The binder covers a patch on a hydrolase from a Planctomycetota bacterium, where a helical stretch bearing aromatic and polar side chains is flanked by loops. It is a 79-residue minibinder that meets this surface with its first and third helices. All structures and binding effects here come from computation, not measurement.

Target sequence: MTGPAIVVDFDGTICEHQFPDVGPPKMGVKEALERFRQLGLRIIIHSVRTASYWREAAKQDPSLDPDRQAQLIRNYMAEHQLPFDEILMADKPLAIAYIDDNAIRFEDNWWEITQAIEQHVRVMGGAPQSNARRKT

Starting binder: SEAAEIARLREILDNLLYPLFETLARQPAPSPDHVADAERLSREAAQPGLTPADLERLIDEVITVLIGAMKHGREARAQ

Here is the predicted structure of the unmutated complex.
Amino acid sequence: MTGPAIVVDFDGTICEHQFPDVGPPKMGVKEALERFRQLGLRIIIHSVRTASYWREAAKQDPSLDPDRQAQLIRNYMAEHQLPFDEILMADKPLAIAYIDDNAIRFEDNWWEITQAIEQHVRVMGGAPQSNARRKT
Amino acid sequence: SEAAEIARLREILDNLLYPLFETLARQPAPSPDHVADAERLSREAAQPGLTPADLERLIDEVITVLIGAMKHGREARAQ
């Protein structure tokens, strides 16, 4: 897949945060993800659940295994008819904050985020990743 | 090499300590024993000169406390 991507957290973003359990879908998440697909965005889920360091914990509790956690996420997305394209298995550092000029802080505002993403895609004109917009 | 093994085990230990503290911080009424264990394990993990055997033991203890904390939180939500 060569289109532009949107990287989305799982716990506290797609679903209510109940780790290790999985909470119900956040309000508006299905509509948001569907709209991202309509905009041609590739939806990547990147969660600490699938980090490799959980393999050590899986020795005591097999349900914590990163591959089982990835399957749990896939099953959840299918159960709730939530579209996505990929689960990124690369280790996500657990951090107090992620600061990035392309980051959006989720605040239970899927509608507002969707509008912002739609506007951003329009400004980009669907440009390839290697020639993405330049700031002045 | 032993240095490479220490670096690998150190990374695993550090990456598991943070979820332990985050799990406890999200609980309205965390077990005092889990909090005490987490604080002790964090202090032990900060000591210089840890051998691979020390790191393996600490990782196992962190996981045990973490799994116990997760069960405690699940039981509290079920009440």
């Amino acid at each position: 897949m060569t289109g532009p991507a949107i990287v989305v957290d799982f716990d506290g973003t797609i679903c209510e945060h109940q780790f290790p359990d999985v909470g119900p879908p956040k309000m508006g998440v299905k509509e948001a993800l569907e709209r991202f697909r309509q905009l041609g965005l590739r939806i990547i889920i990147h969660s600490v659940r699938t980090a490799s360091y959980w393999r050590e914990a899986a020795k005591q509790d097999p349900s914590l295994d990163p591959d089982r956690q990835a399957q749990l996420i896939r099953n959840y997305m299918a159960e709730h008819q939530l579209p996505f394209d990929e689960i990124l298995m690369a280790d996500k550092p657990l951090a107090i904050a992620y600061i990035d000029d392309n980051a959006i802080r989720f605040e239970d505002n899927w509608w507002e985020i969707t509008q912002a993403i739609e506007q951003h895609v329009r400004v980009m004109g669907g440009a390839p990743q290697s020639n993405a917009r330049r700031k002045t | 090499s032993e240095a490479a093994e220490i670096a690998r085990l150190r990374e695993i230990l550090d990456n598991l300590l943070y979820p332990l503290f985050e799990t406890l911080a999200r609980q309205p009424a965390p077990s005092p024993d889990h909090v005490a264990d987490a604080e002790r394990l964090s202090r032990e993990a900060a000591q210089p000169g840890l051998t691979p055997a020390d790191l393996e033991r600490l990782i196992d203890e962190v996981i045990t406390v973490l799994i116990g904390a997760m069960k405690h939180g699940r039981e509290a939500r079920a009440q």

Binder helix 1 lies against target Y53, W54, E56 and L94, and reaches H17. Helix 3 runs along target W54 to L64 and extends to the loop holding P20 and D21. Every edit is to the binder, and each variant is compared with the working design, the best one so far.

## Variant 1: positions 26, 67 and 70

Q: For binding to the target, is the R26L, I67V, M70L variant an upgrade or a downgrade?

A: A large predicted downgrade. In helix 1, L26 loses arginine's contact with target H17. In helix 3, the shorter V67 keeps target D61 but gives up Q60 and L64, while L70 keeps P20 and trades L64 for F19. Binder Y18 also loses target A95 and its hydrogen bond to the I96 backbone. Thinner packing may explain the drop, though no single edit can be blamed.

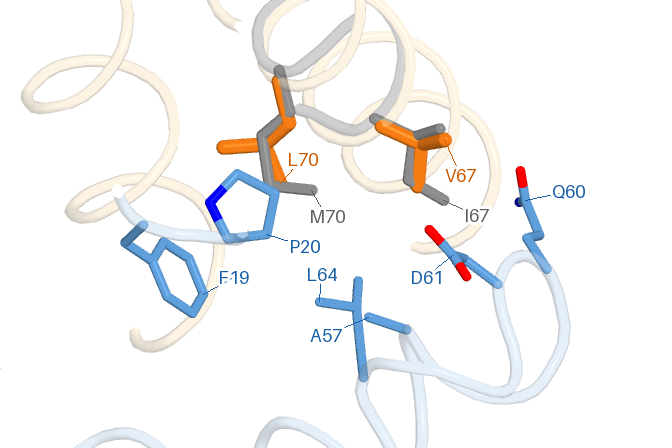
M70L and I67V near target F19, P20, Q60, D61 and L64, with old side chains gray, new ones orange and target residues blue. Each close-up shows one of several predicted models, with close polar atoms joined by dashes; some don't hold up in repeat predictions, and the text doesn't count them.

## Variant 2: positions 16, 18 and 74

Q: Do L16I, Y18W and R74E make the binder bind better?

A: No, it is predicted to bind far worse, with no reliable placement on the target. Binder L16 had rested against target Y53 and W54, and Y18 against L94 and A95. R74E puts an acid where arginine paired with target D21, so repulsion is one plausible cause.

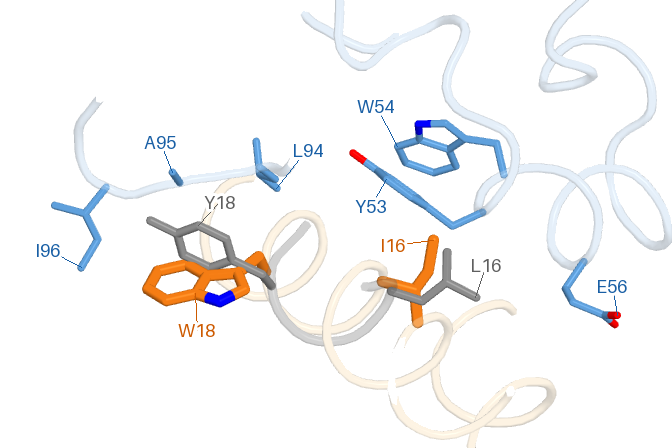
Y18W and L16I beside target Y53, W54, L94, A95 and I96.

## Variant 3: position 22

Q: If the E22K variant were made, would it lose grip on the target?

A: Yes, its grip is expected to loosen. Binder E22, in helix 1, only grazes target L94, and lysine finds no lasting partner. Binder Y18 loses its hydrogen bond to target I96, while R26 gains one to target H17. These shifts do not clearly explain the loss.

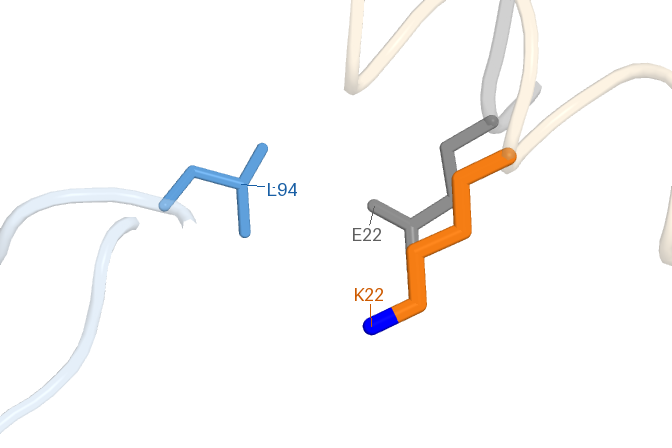
E22K beside target L94.

## Variant 4: position 63

Q: Would I63D be a step backward for this binder?

A: Yes, predicted binding worsens sharply, and the docking becomes uncertain. Binder I63, in helix 3, nestles against target E56, A57 and Q60. Aspartate probably removes useful nonpolar packing while bringing a negative charge near that glutamate.

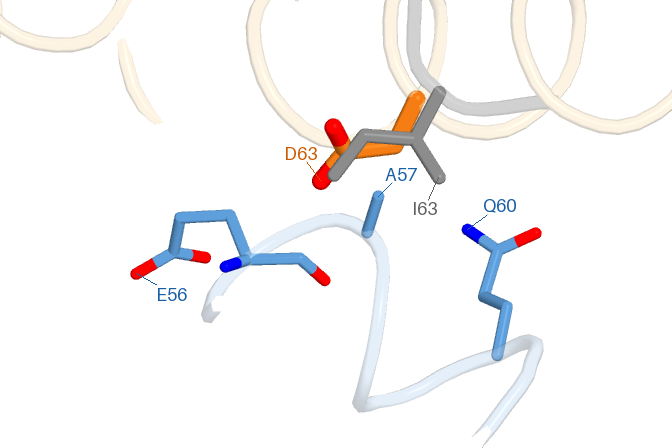
I63D against target E56, A57 and Q60.

## Variant 5: positions 16, 22 and 77

Q: What's the verdict on L16E, E22K and R77M?

A: Unfavourable, with much weaker predicted binding and no dependable bound arrangement. L16E puts a charge where leucine met the rings of target Y53 and W54. R77M removes the charge that paired with target D21, and E22K already fared poorly alone. All three could contribute.

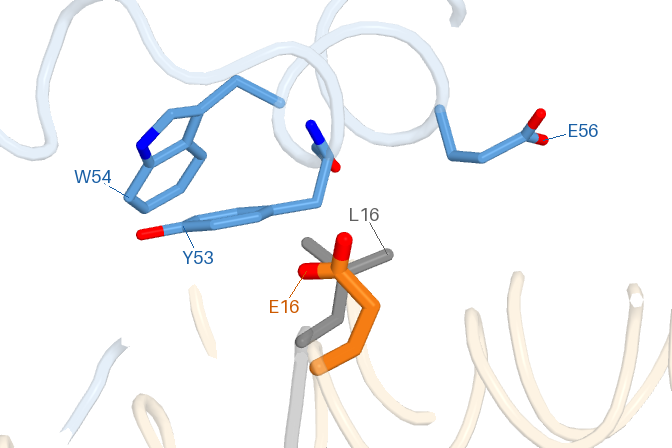
L16E near target Y53, W54 and E56.

## Variant 6: positions 12, 26 and 63

Q: Is the I12Y, R26E, I63V variant an upgrade or a downgrade?

A: A steep downgrade in the prediction, which cannot settle how the two proteins meet. The edits enlarge the side chain against target E56, reverse the charge beside H17, and shorten the one against E56, A57 and Q60. Their effects cannot be separated.

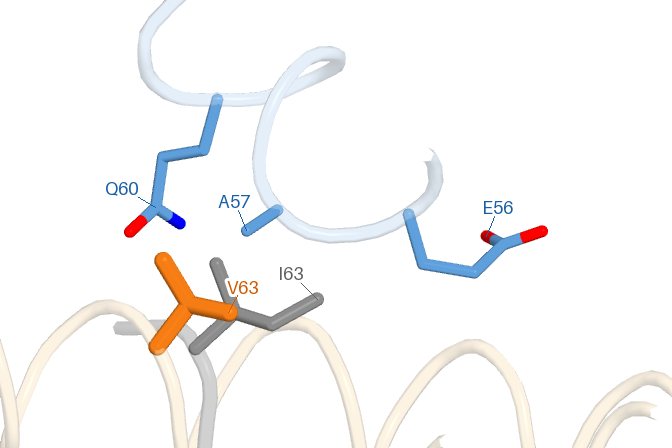
I63V facing target E56, A57 and Q60.

## Variant 7: position 77

Q: Does R77G improve binding?

A: No, modelled binding is worse. Binder R77, near the end of helix 3, forms a salt bridge with target D21, whereas glycine makes no steady contact. The missing charge pair is a likely cause, and glycine may also loosen the helix.

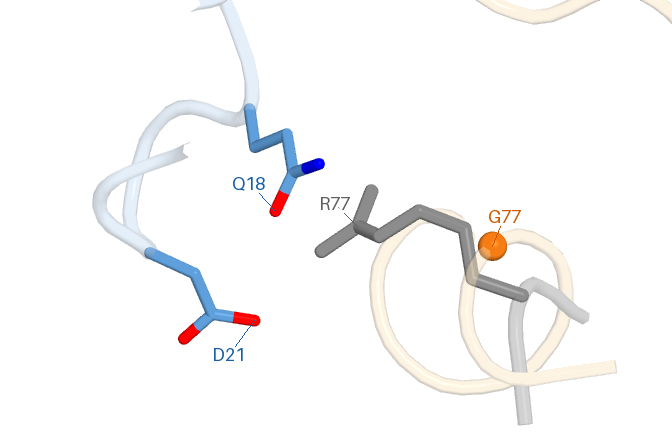
R77G near target Q18 and D21.

## Variant 8: position 19

Q: Would the P19V variant lose grip on the target?

A: No, its grip is predicted to tighten. Valine keeps proline's contacts with target W54 and L94 and adds Y53. It also restores a backbone NH within helix 1, which may let the helix sit better. The gain comes even though binder L16 loses target W54, and binder Y18 loses A95 and the hydrogen bond to I96. P19V joins the working design.

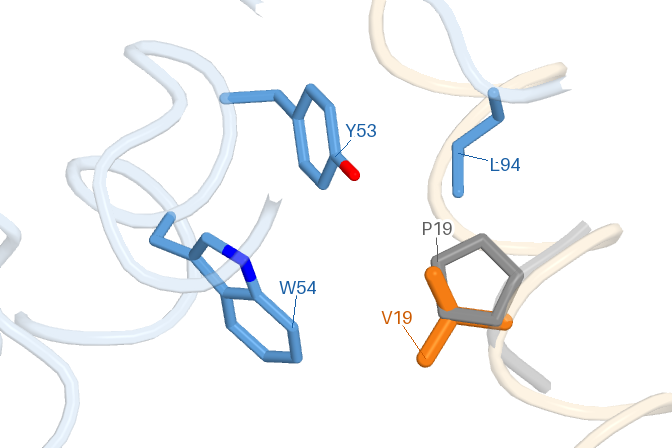
P19V among target Y53, W54 and L94.

## Variant 9: position 74

Q: Would R74I be a step backward?

A: No, in the prediction it is more like standing still. The helix 3 salt bridge to target D21 goes, but isoleucine lies against P20 and D21, and binder Y18 regains its hydrogen bond to target I96. These gains may offset the loss. The working design keeps R74.

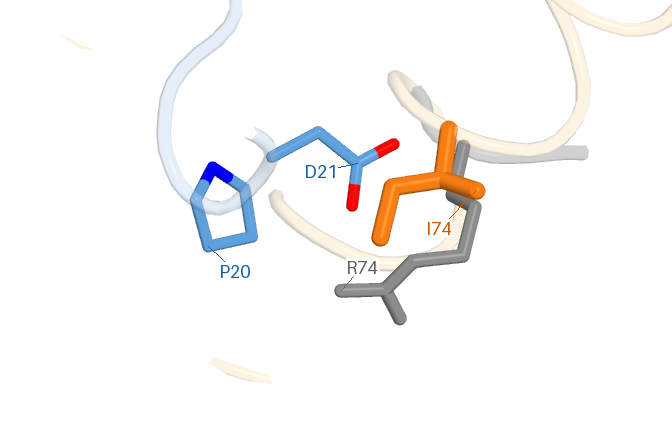
R74I beside target P20 and D21.

## Variant 10: positions 15, 59 and 63

Q: What's the verdict on N15S, I59M and I63L?

A: Unfavourable, with a large fall in computed binding. Binder S15 keeps target Y53 but loses L94. M59 rests on target E56, which isoleucine only brushed, while L63 keeps E56 and A57 but loses Q60. Further along helix 3, binder I67 loses target D61 and L64, and M70 also loses L64. Together, the edits may seat this helix less snugly.

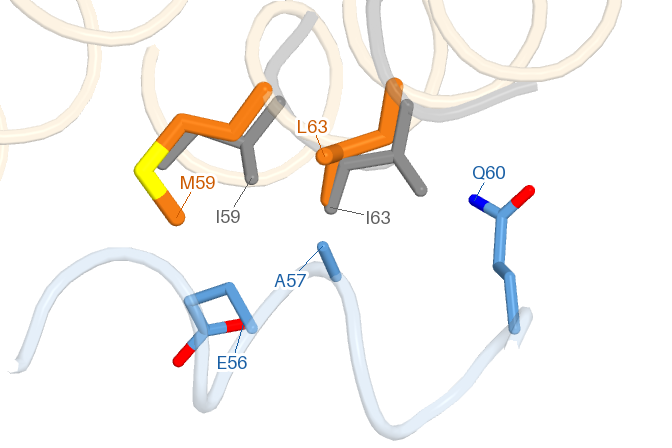
I63L and I59M along target E56, A57 and Q60.

## Variant 11: position 66

Q: Is the L66Q variant an upgrade or a downgrade?

A: A predicted downgrade. Glutamine, in helix 3, still touches target W54, but its polar amide probably suits that ring less well than leucine does. Binder I67 also loses target L64, and a new hydrogen bond from binder R26 to target H17 evidently does not compensate.

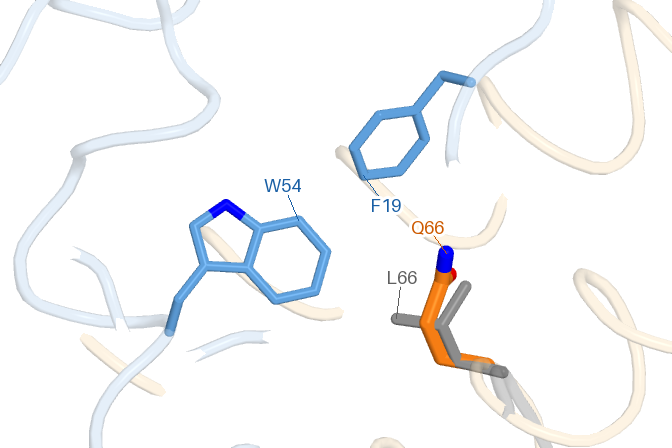
L66Q near target F19 and W54.

## Variant 12: position 60

Q: Does D60N make the binder bind better?

A: No, predicted binding stays about the same. This helix 3 residue hydrogen-bonds to target Q60 through its backbone, which asparagine does equally well. That may be why losing the charge matters little. The working design keeps D60.

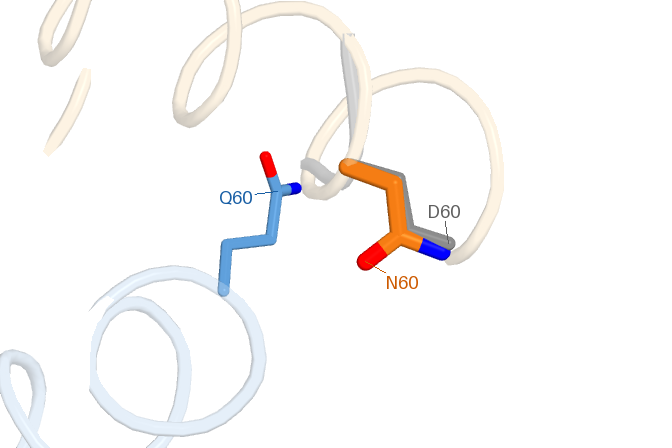
D60N beside target Q60.

## Variant 13: positions 19, 63 and 70

Q: With V19I, I63T and M70Y, would the binder lose grip?

A: Yes, its modelled grip loosens. Binder I19 touches the same target residues as valine. The smaller, more polar T63 loses target E56, and Y70 keeps P20 but exchanges L64 for F19. Elsewhere, binder I67 loses target L64, L16 shifts from target Y53 to W54, and R8 gains a salt bridge to target E56. Poorer helix 3 packing may outweigh that gain.

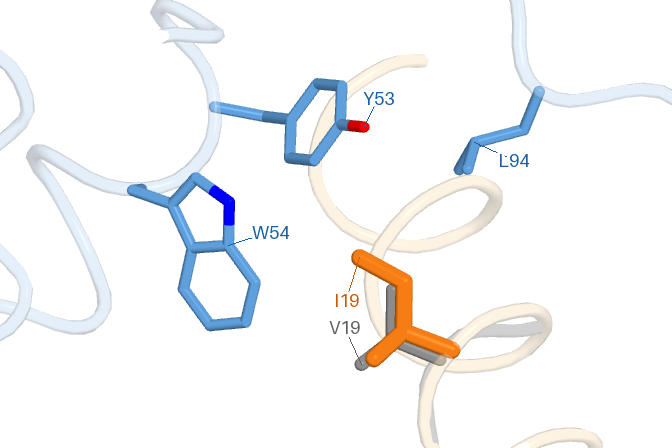
V19I against target Y53, W54 and L94.

## Variant 14: positions 16, 59 and 70

Q: Would L16F, I59K and M70F be a step backward?

A: No, they are a predicted step forward. Binder F16 extends leucine's contact with target Y53 to W54 and A57. F70 keeps target P20 and L64 and adds F19 and W54, so both new rings meet aromatic partners. Binder K59 rests against target E56 and forms a salt bridge with it.

There are possible costs: binder K59 is near the target's own K59, and binder E56 is near target E56. Broader packing and the new charge pair plausibly outweigh these repulsions, but the credit belongs to the set. All three edits enter the working design.

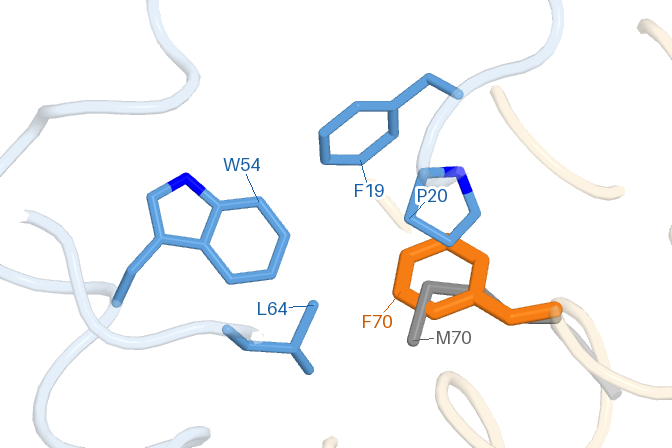
M70F among target F19, P20, W54 and L64.

## Variant 15: positions 63, 74 and 77

Q: What's the verdict on I63K, R74G and R77Q?

A: Strongly unfavourable for predicted binding, with no trustworthy docking. Lysine brings a charge to the site isoleucine filled against target E56, A57 and Q60. Both arginines that paired with target D21 are gone, and R77 had also touched target Q18 and hydrogen-bonded to its backbone. Helix 3 probably loses support at both sites.

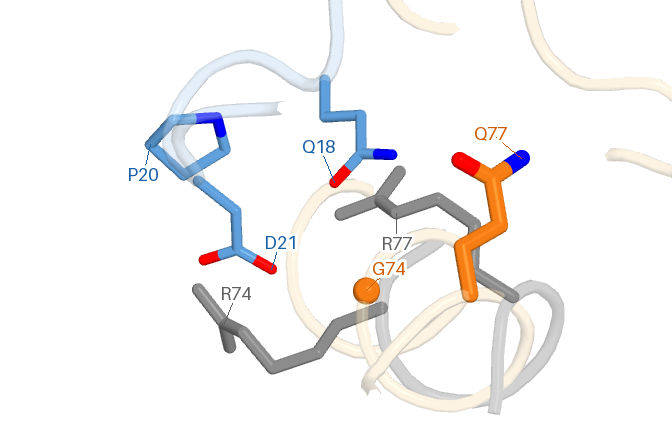
R77Q and R74G near target Q18, P20 and D21, with the variant laid onto the earlier design's pose.

## Variant 16: position 16

Q: Is the F16R variant an upgrade or a downgrade?

A: A large computed downgrade, leaving the binder's placement uncertain. Phenylalanine lies against target Y53, W54 and A57. Arginine can stack on aromatic rings, but its flexible, charged side chain seems a poor fit for this largely nonpolar spot.

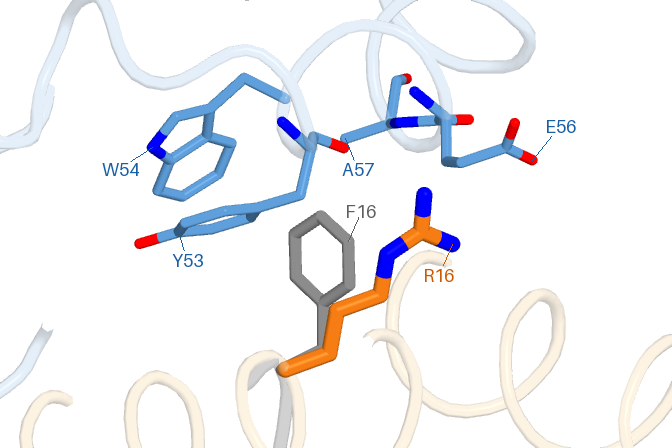
F16R near target Y53, W54, E56 and A57, with the variant laid onto the earlier design's pose.

## What this target wants

The best design is variant 14, carrying L16F, P19V, I59K and M70F. It is predicted to bind far better than the start, with a confidently modelled interface.

Final binder: SEAAEIARLREILDNFLYVLFETLARQPAPSPDHVADAERLSREAAQPGLTPADLERLKDEVITVLIGAFKHGREARAQ

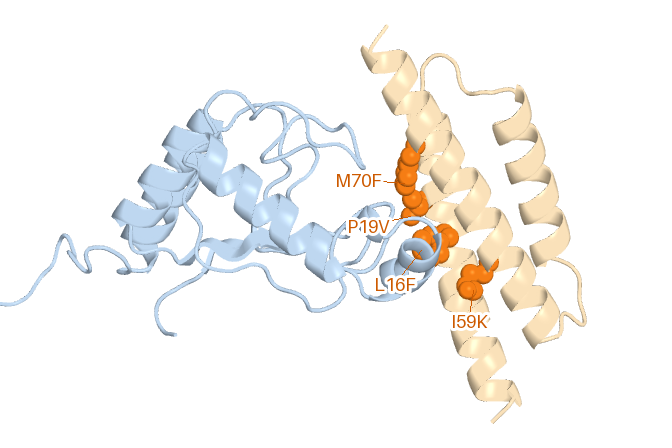
The whole final complex, with the target pale blue, the binder pale orange and side chains that differ from the start as orange spheres.

The predictions favor nonpolar side chains around target W54: valine over proline at binder position 19, leucine over glutamine at 66, and phenylalanine at 16 and 70, though those rings were introduced only together with lysine 59. Along the target helix, they favor keeping isoleucine at binder 63 and 67. Every variant that changes either fares worse, although only I63D was tested alone.

At the edges, the predictions favor arginine at binder 77 for target D21, and are consistent with lysine at 59 facing target E56. Binder 74 tolerates isoleucine, and 60 tolerates asparagine. They argue against charged side chains at binder 16 and 63, lysine at 22 and glycine at 77.